Interviewer: The target is the quinol monooxygenase YgiN from Alphaproteobacteria: MYAVCVKFEIAAGQMAAFLPLVRTNAAASVRDEVGCHRFDVLTDATKPGQVFLYELYDDCAAFDVHLTTPHFHVFDDATNAMIVGKHLDLWDTVTP

The starting design is an 88-residue minibinder: ELVIDLEAEGYLVELEEEDKYVVAYKEGDRKIFEIFNKDGNSIMEMGMSQELTEEEFKDRFVKFIDIYFPKNKKVKEEVKKKKFKIKR

Predicted starting complex, target first:
């Protein structure tokens, strides 16, 4: 499997608006993408303004498909102005 | 103009309609694709730790641009290695 780790840095005052949007994208990804197996949304009280995503896909091509989906584009369009930083880390091997 | 203050060798593409610079470079074990706005601020970084041939690295970079900027067609023909500096 292919792992995608995402760290968002969210603009001050935008977390309450951001979280429902990313949760909707996460649910749609697992529901509607045959190649998406997991999409966790993580927060930590000691890390205000940060959201971490743990995503599992079949392979790199399945992640490329995710980036073309309507639910991703809706999320991306709605949240682009809320995000002050986005860091992805991609892993091609997952050993359960 | 873009001020980049990291000495690197890789690929740099200017996307004029998007007002973005998109770069690919290697840093230690990591292969990095990065998007900068016109002010030189990094807005997205994507790191990969797997071993890639030079051909695989270039092909993944072209694909990254196609996915994130699907309306930009001219980039695919002239992706050449060059030396550049990225500000940190």
């Amino acid at each position: 499997m292919y792992a995608v780790c995402v760290k968002f840095e969210i603009a001050a005052g935008q977390m309450a608006a951001f979280l429902p949007l990313v949760r909707t994208n996460a649910a749609a990804s697992v529901r509607d993408e045959v190649g998406c197996h997991r999409f966790d949304v993580l927060t930590d009280a000691t890390k205000p303004g940060q959201v971490f995503l743990y995503e599992l896909y079949d392979d790199c091509a399945a992640f490329d498909v995710h980036l073309t989906t309507p639910h991703f584009h809706v999320f991306d369009d709605a949240t682009n102005a809320m995000i002050v930083g986005k860091h992805l880390d991609l892993w091609d091997t997952v050993t359960p | 103009e873009l001020v980049i203050d990291l000495e690197a060798e890789g690929y740099l593409v200017e996307l004029e309609e998007e007002d973005k610079y998109v770069v690919a470079y290697k840093e230690g074990d990591r292969k990095i694709f990065e998007i900068f706005n016109k002010d030189g601020n990094s807005i997205m970084e994507m790191g990969m730790s797997q071993e890639l041939t030079e051909e695989e690295f270039k092909d993944r970079f072209v694909k990254f641009i196609d996915i994130y900027f699907p309306k930009n067609k001219k980039v695919k023909e002239e992706v050449k290695k060059k030396k550049f500096k990225i500000k940190r």

How does it sit?

Designer: Every structure and outcome here is computed, not measured. The binder's fourth strand pairs with a target strand, its Glu45 and Gly47 making backbone hydrogen bonds along target Lys86, Leu88 and Leu90. Binder Met44, Met46 and Met48 cover those leucines, while the binder's first helix meets target Asp64 and Leu67.

Interviewer: The first step is p.Arg60Lys, at a binder helix position with no steady target contact. Would it hurt binding?

Designer: Yes, it's predicted to hurt. No reliable pose emerges, and the contacts don't explain why. The starting design remains the parent sequence, our best so far.

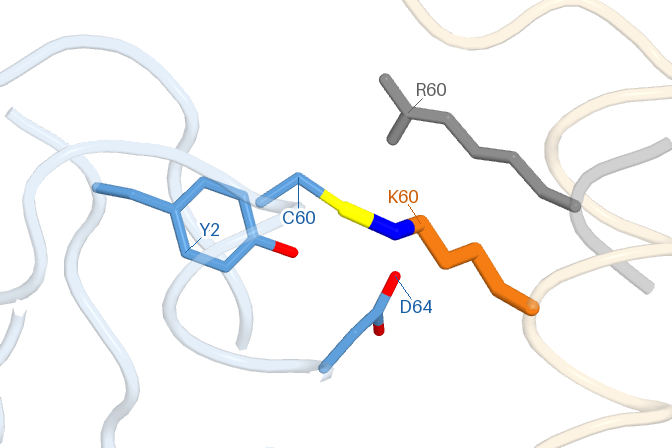
Binder p.Arg60Lys, old side chain gray and new orange, with target Tyr2, Cys60 and Asp64 in blue. In every panel, a dashed line is a polar contact in that particular model; the text counts only contacts that most of the models share.

Interviewer: Binder Ile43 grazes target Gly85 and Lys86. How does p.Ile43Tyr affect the bound state?

Designer: It's predicted to be destabilised, so isoleucine stays. The pose becomes uncertain; perhaps this end of the strand accommodates a bulky ring poorly.

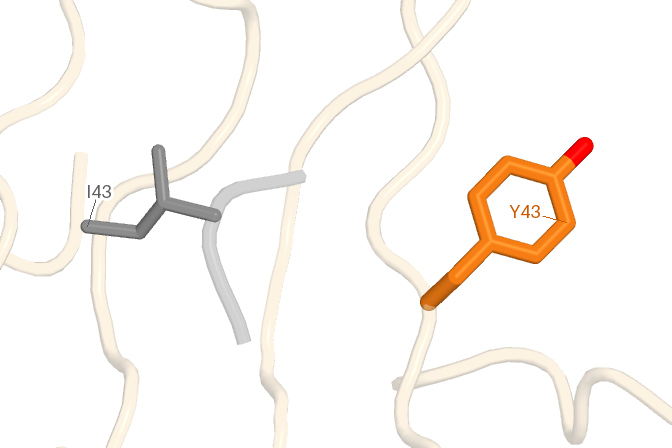
Binder p.Ile43Tyr laid onto the earlier pose, with no target residue close enough to draw.

Interviewer: Binder Ser49 only brushes target Leu90 and Trp91. How does p.Ser49Tyr fare against the parent sequence?

Designer: It fares better in the prediction and is kept. Tyr49 makes a backbone hydrogen bond with target Leu90 and lies against Trp91. The aromatic contact probably steadies the strand pairing.

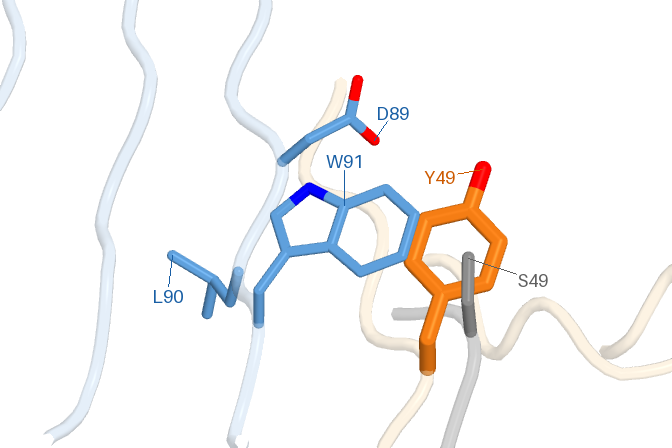
Binder p.Ser49Tyr with target Asp89, Leu90 and Trp91.

Interviewer: Binder Ile43 now pairs with target Lys86's backbone, and Met46 covers target Leu88 and Leu90. Is binding lost with p.Ile43Thr + p.Met46Leu?

Designer: Yes, predicted binding declines sharply, leaving no trustworthy pose, and both are dropped. Branched leucine may fit less well than flexible methionine, but either mutation could be responsible.

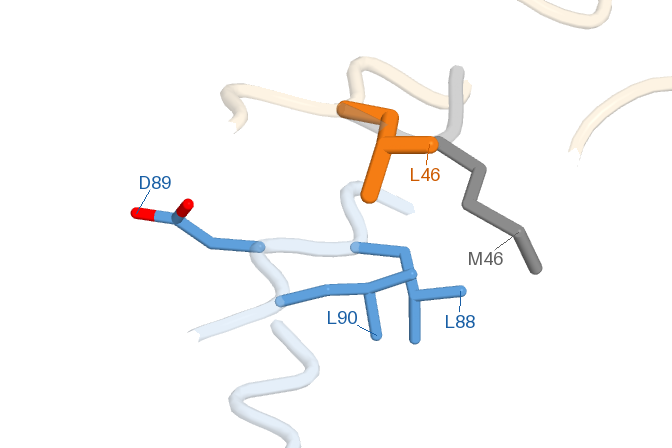
Binder p.Met46Leu with target Leu88, Asp89 and Leu90.

Interviewer: Binder Gly47 pairs with target Leu88 and Leu90, while binder Tyr68 skims target Leu67 and Lys86. Will p.Gly47Glu + p.Tyr68Ala engage the target more strongly?

Designer: No, less strongly, as modelled, so neither stays. The placement is unresolved. Glutamate might repel target Asp89, or losing the tyrosine might loosen the helix's packing.

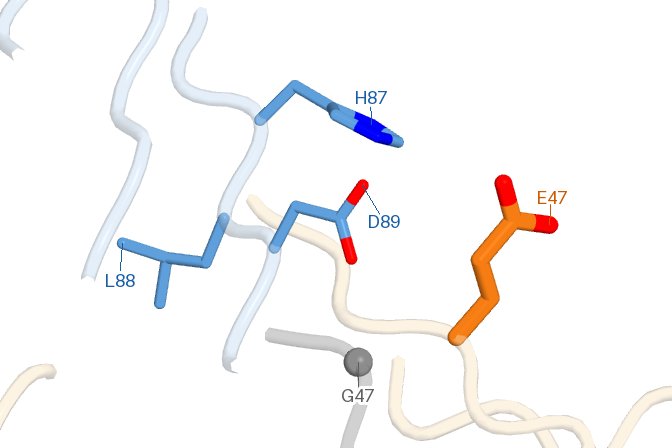
Binder p.Gly47Glu with target His87, Leu88 and Asp89.

Interviewer: Binder Ile43 and Glu45 both bond to target Lys86's backbone, Glu45 also to Leu88's. Would p.Ile43Phe + p.Glu45Val hurt?

Designer: Yes, it's predicted to hurt badly, and both are discarded. There's no dependable pose. A ring at 43 again accompanies a loss, though the valine could matter as much.

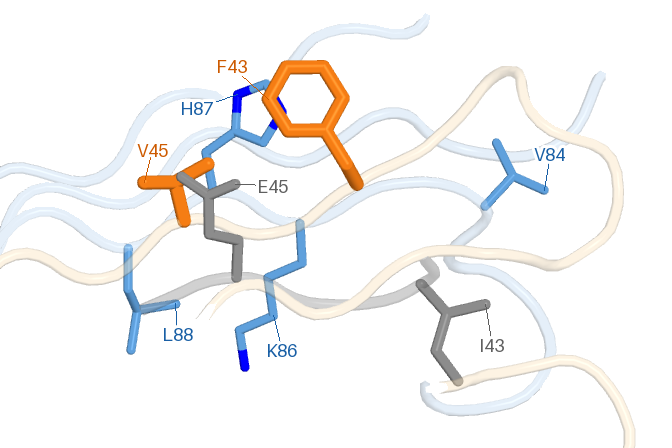
Binder p.Ile43Phe + p.Glu45Val with target Val84, Lys86, His87 and Leu88.

Interviewer: Next, p.Glu45Trp + p.Tyr49Ser replaces that same glutamate and removes the binder's ring from target Trp91. What happens to the bound state?

Designer: It's computed to be about as stable, so the parent sequence stands. Trp45 keeps the backbone bonds and lies across target His87, Leu88 and Asp89. Ser49 hydrogen-bonds to target Asp92, and binder Arg30 reaches target Trp91. These gains may offset losing the tyrosine.

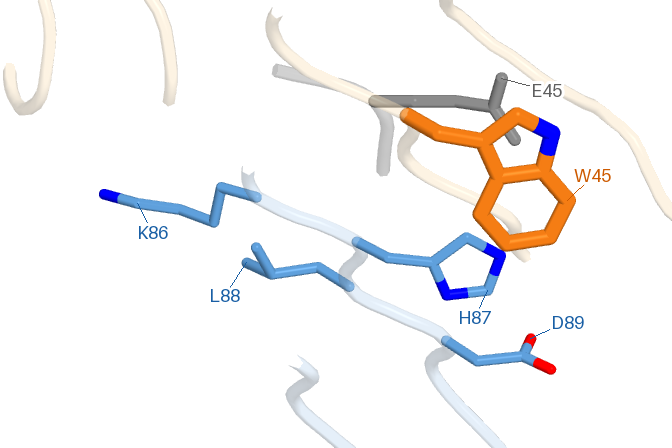
Binder p.Glu45Trp with target Lys86, His87, Leu88 and Asp89.

Interviewer: How does p.Glu45Gln + p.Met48Asp fare, changing the paired glutamate and the methionine resting on target Leu90?

Designer: Far worse in the prediction, with no convincing pose, and neither is kept. A charge against hydrophobic leucine is a plausible cause, though the aspartate isn't tested alone.

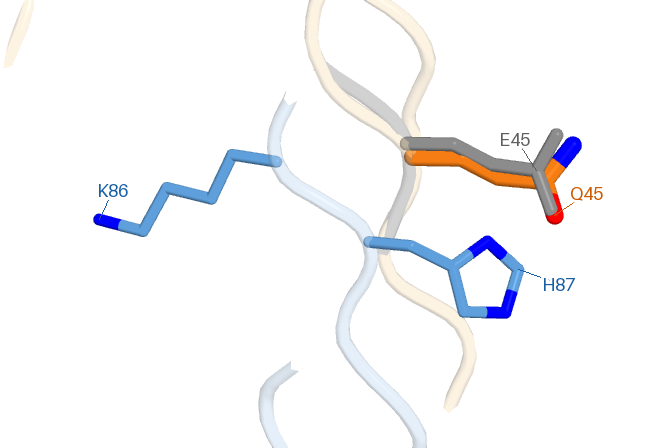
Binder p.Glu45Gln laid onto the earlier pose, with target Lys86 and His87.

Interviewer: In the current parent sequence, binder Arg60 forms a salt bridge with target Asp64. Is binding lost with p.Arg60Leu?

Designer: Yes, expected binding falls steeply, so arginine stays. No clear pose remains. Leucine cannot pair with the aspartate's charge, which probably contributes.

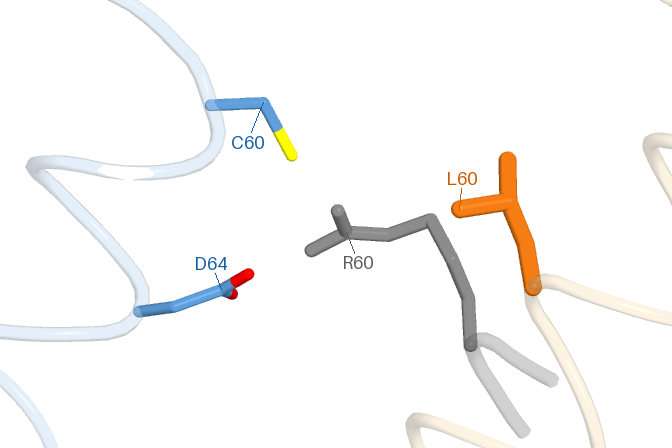
Binder p.Arg60Leu with target Cys60 and Asp64.

Interviewer: Gln50, in a binder loop, hydrogen-bonds to target Tyr2 and touches Asp92. Will p.Gln50Glu strengthen engagement?

Designer: No, it should bind about as strongly, and isn't adopted. Glu50 loses the hydrogen bond but still touches target Asp92 despite their like charges, suggesting a forgiving position.

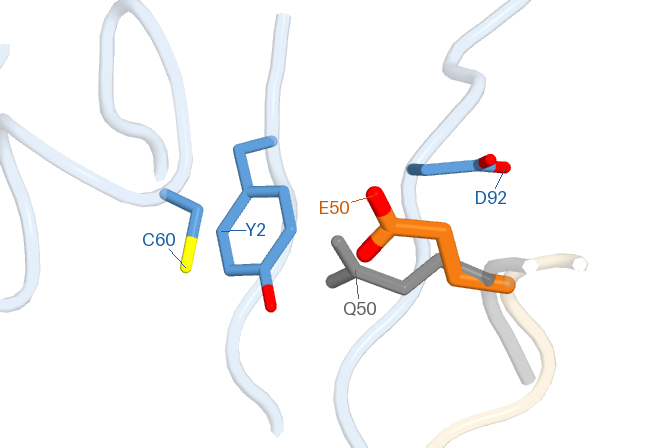
Binder p.Gln50Glu with target Tyr2, Cys60 and Asp92.

Interviewer: Would p.Met46His hurt, where the binder's methionine covers target Leu88 and Leu90?

Designer: Yes, it's predicted to hurt, and methionine stays. The pose is doubtful, but a rigid, polar histidine likely suits this greasy patch poorly.

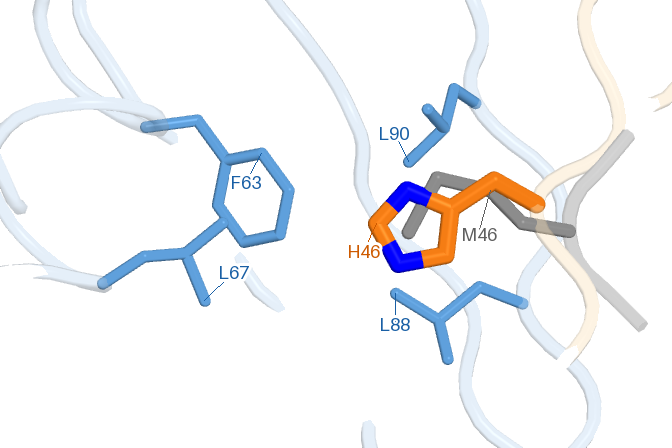
Binder p.Met46His with target Phe63, Leu67, Leu88 and Leu90.

Interviewer: Asp59, in the binder's helix, has no lasting target contact. What does p.Asp59Glu do to the bound state?

Designer: It's essentially unaltered in the model, so the parent sequence stands. Glutamate finds no steady partner either and keeps the charge, which may explain the indifference.

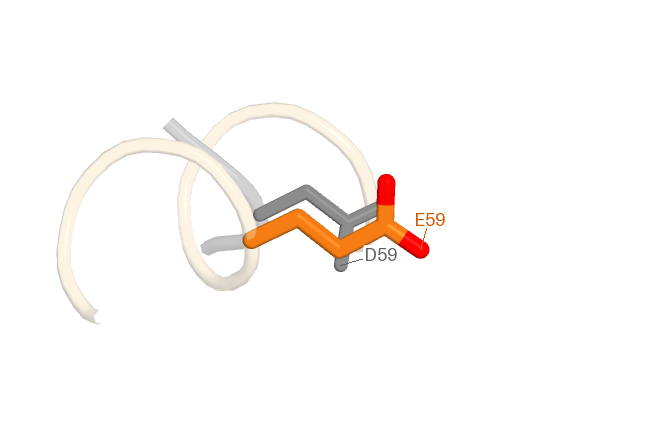
Binder p.Asp59Glu, with no target residue close enough to draw.

Interviewer: Binder Ile43 pairs with target Lys86, and binder Gln50 meets target Tyr2 and Asp92. How does p.Ile43Gln + p.Gln50Arg compare?

Designer: It's predicted to fare about equally and isn't kept. Arg50 gains a salt bridge with target Asp92, while Gln43 merely grazes target Gly85 and Lys86. The effects may cancel, or both may be small.

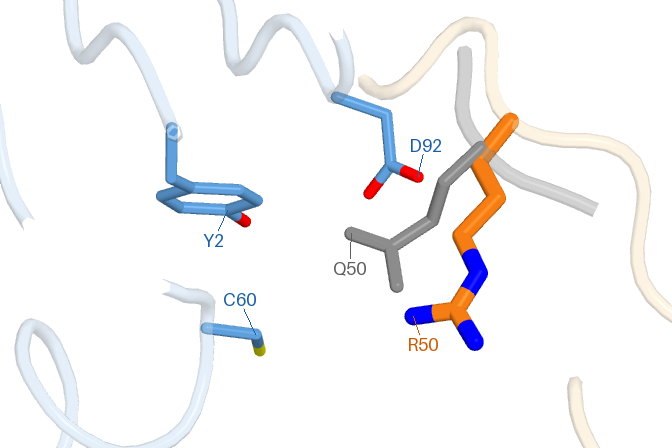
Binder p.Gln50Arg with target Tyr2, Cys60 and Asp92.

Interviewer: Binder Met48 rests on target Leu90. Is binding lost with p.Met48Tyr?

Designer: No, predicted binding improves, and the mutation carries forward. Tyr48 covers the same leucine, perhaps more fully with its broad ring. Binder Tyr49 also reaches target Asp89, although binder Lys63 loses its salt bridge with target Asp64.

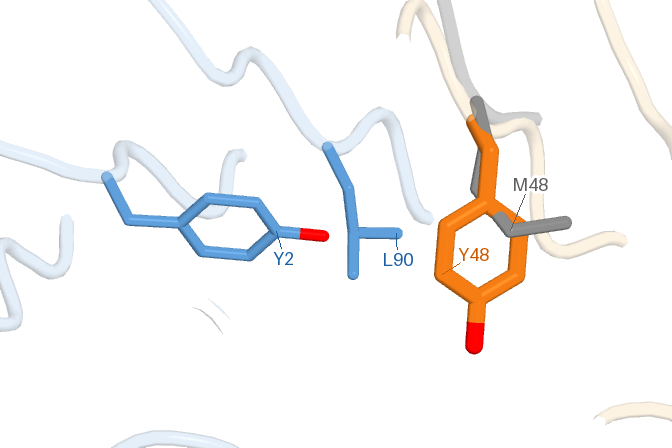
Binder p.Met48Tyr with target Tyr2 and Leu90.

Interviewer: That leaves binder Lys63 without a steady partner, while Ile43 still pairs with target Lys86. Will p.Ile43Leu + p.Lys63Phe engage more strongly?

Designer: Yes, more strongly, as computed, and both are kept. Leu43 preserves the backbone bond, and binder Phe63 settles against target Asp64 and Thr68. Added packing between the helices is a plausible reason, but neither mutation is isolated.

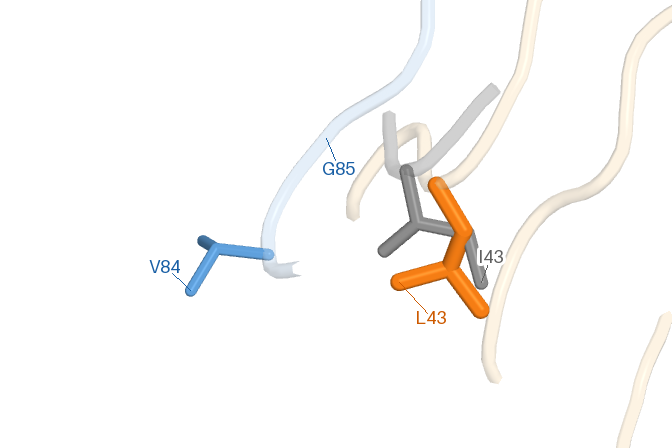
Binder p.Ile43Leu with target Val84 and Gly85.

Interviewer: Arg30, on the binder's third strand, now hydrogen-bonds to target His87 and forms a salt bridge with Asp89. How does p.Arg30Phe affect the bound state?

Designer: It's predicted to be greatly destabilised, without a credible pose, so arginine stays. Phenylalanine can supply neither polar interaction, which may account for the loss.

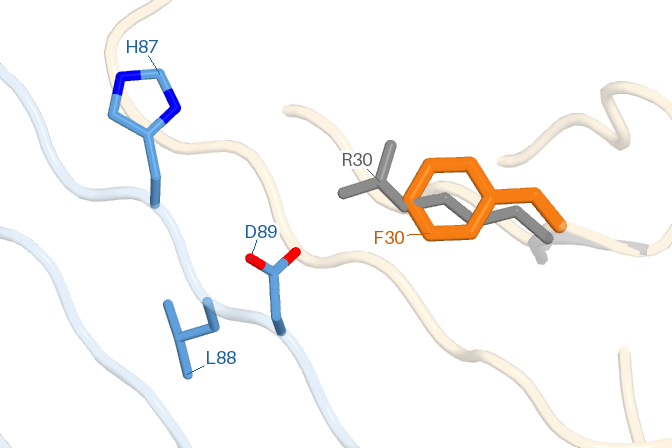
Binder p.Arg30Phe with target His87, Leu88 and Asp89.

Interviewer: Binder Gly47 pairs with target Leu88 and Leu90, and binder Arg60 bridges to target Asp64. How does p.Gly47Ala + p.Arg60Lys fare?

Designer: Better, by prediction, and both join the parent sequence. Those interactions persist and binder Tyr49 gains packing against target Leu90, though binder Arg30 loses its polar contacts and Glu45 sits near like-charged target Asp89. Alanine may stiffen the strand. Lysine alone was unfavourable earlier, but in a different background, so the credit remains uncertain.

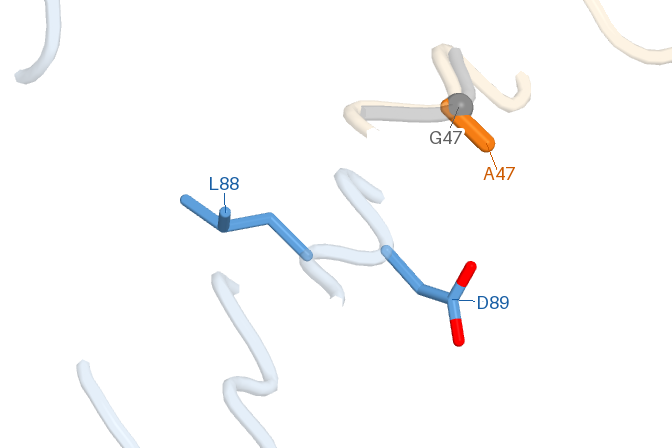
Binder p.Gly47Ala with target Leu88 and Asp89.

Interviewer: Binder Ile67 leans on target Leu67, helix against helix. Is binding lost with p.Ile67Val?

Designer: No, it's expected to be preserved, and the parent sequence stands. Valine touches the same leucine, so the smaller hydrophobic side chain seems sufficient.

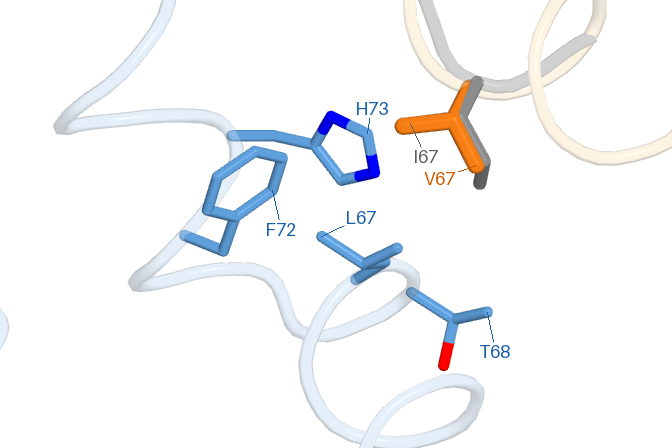
Binder p.Ile67Val with target Leu67, Thr68, Phe72 and His73.

Interviewer: Which design comes out best overall?

Designer: The one carrying p.Ile43Leu + p.Gly47Ala + p.Met48Tyr + p.Ser49Tyr + p.Arg60Lys + p.Lys63Phe: ELVIDLEAEGYLVELEEEDKYVVAYKEGDRKIFEIFNKDGNSLMEMAYYQELTEEEFKDKFVFFIDIYFPKNKKVKEEVKKKKFKIKR

Its predicted binding is far better than the starting design's, and its interface is modelled with confidence.

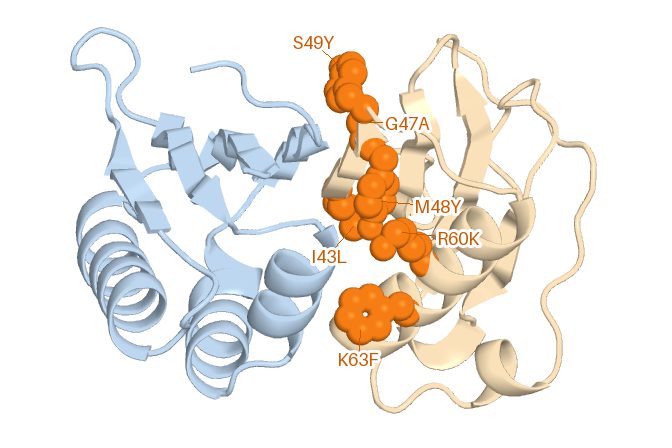
The final complex, target pale blue and binder pale orange, with side chains that differ from the start as orange spheres.

Interviewer: What does this target want from a binder?

Designer: The predictions favor a strand whose positions 43, 45, 47 and 49 pair with the backbone of target Lys86, Leu88 and Leu90. They favor methionine at binder 46 and tyrosine at 48 over those leucines, and tyrosine at 49 against target Trp91. Each tyrosine helps as a single mutation.

On the binder's helix, they favor a positive charge at 60 facing target Asp64, and hydrophobic side chains at 63 and 67 around target Leu67. Binder Leu43, Ala47, Lys60 and Phe63 have support only in pairs. Binder positions 50, 59 and 67 tolerate the changes tried.

The predictions argue against tyrosine at binder 43, histidine at 46, leucine at 60 and phenylalanine replacing Arg30. Less certainly, since they come with other mutations, acidic residues at 47 or 48 also look worth avoiding.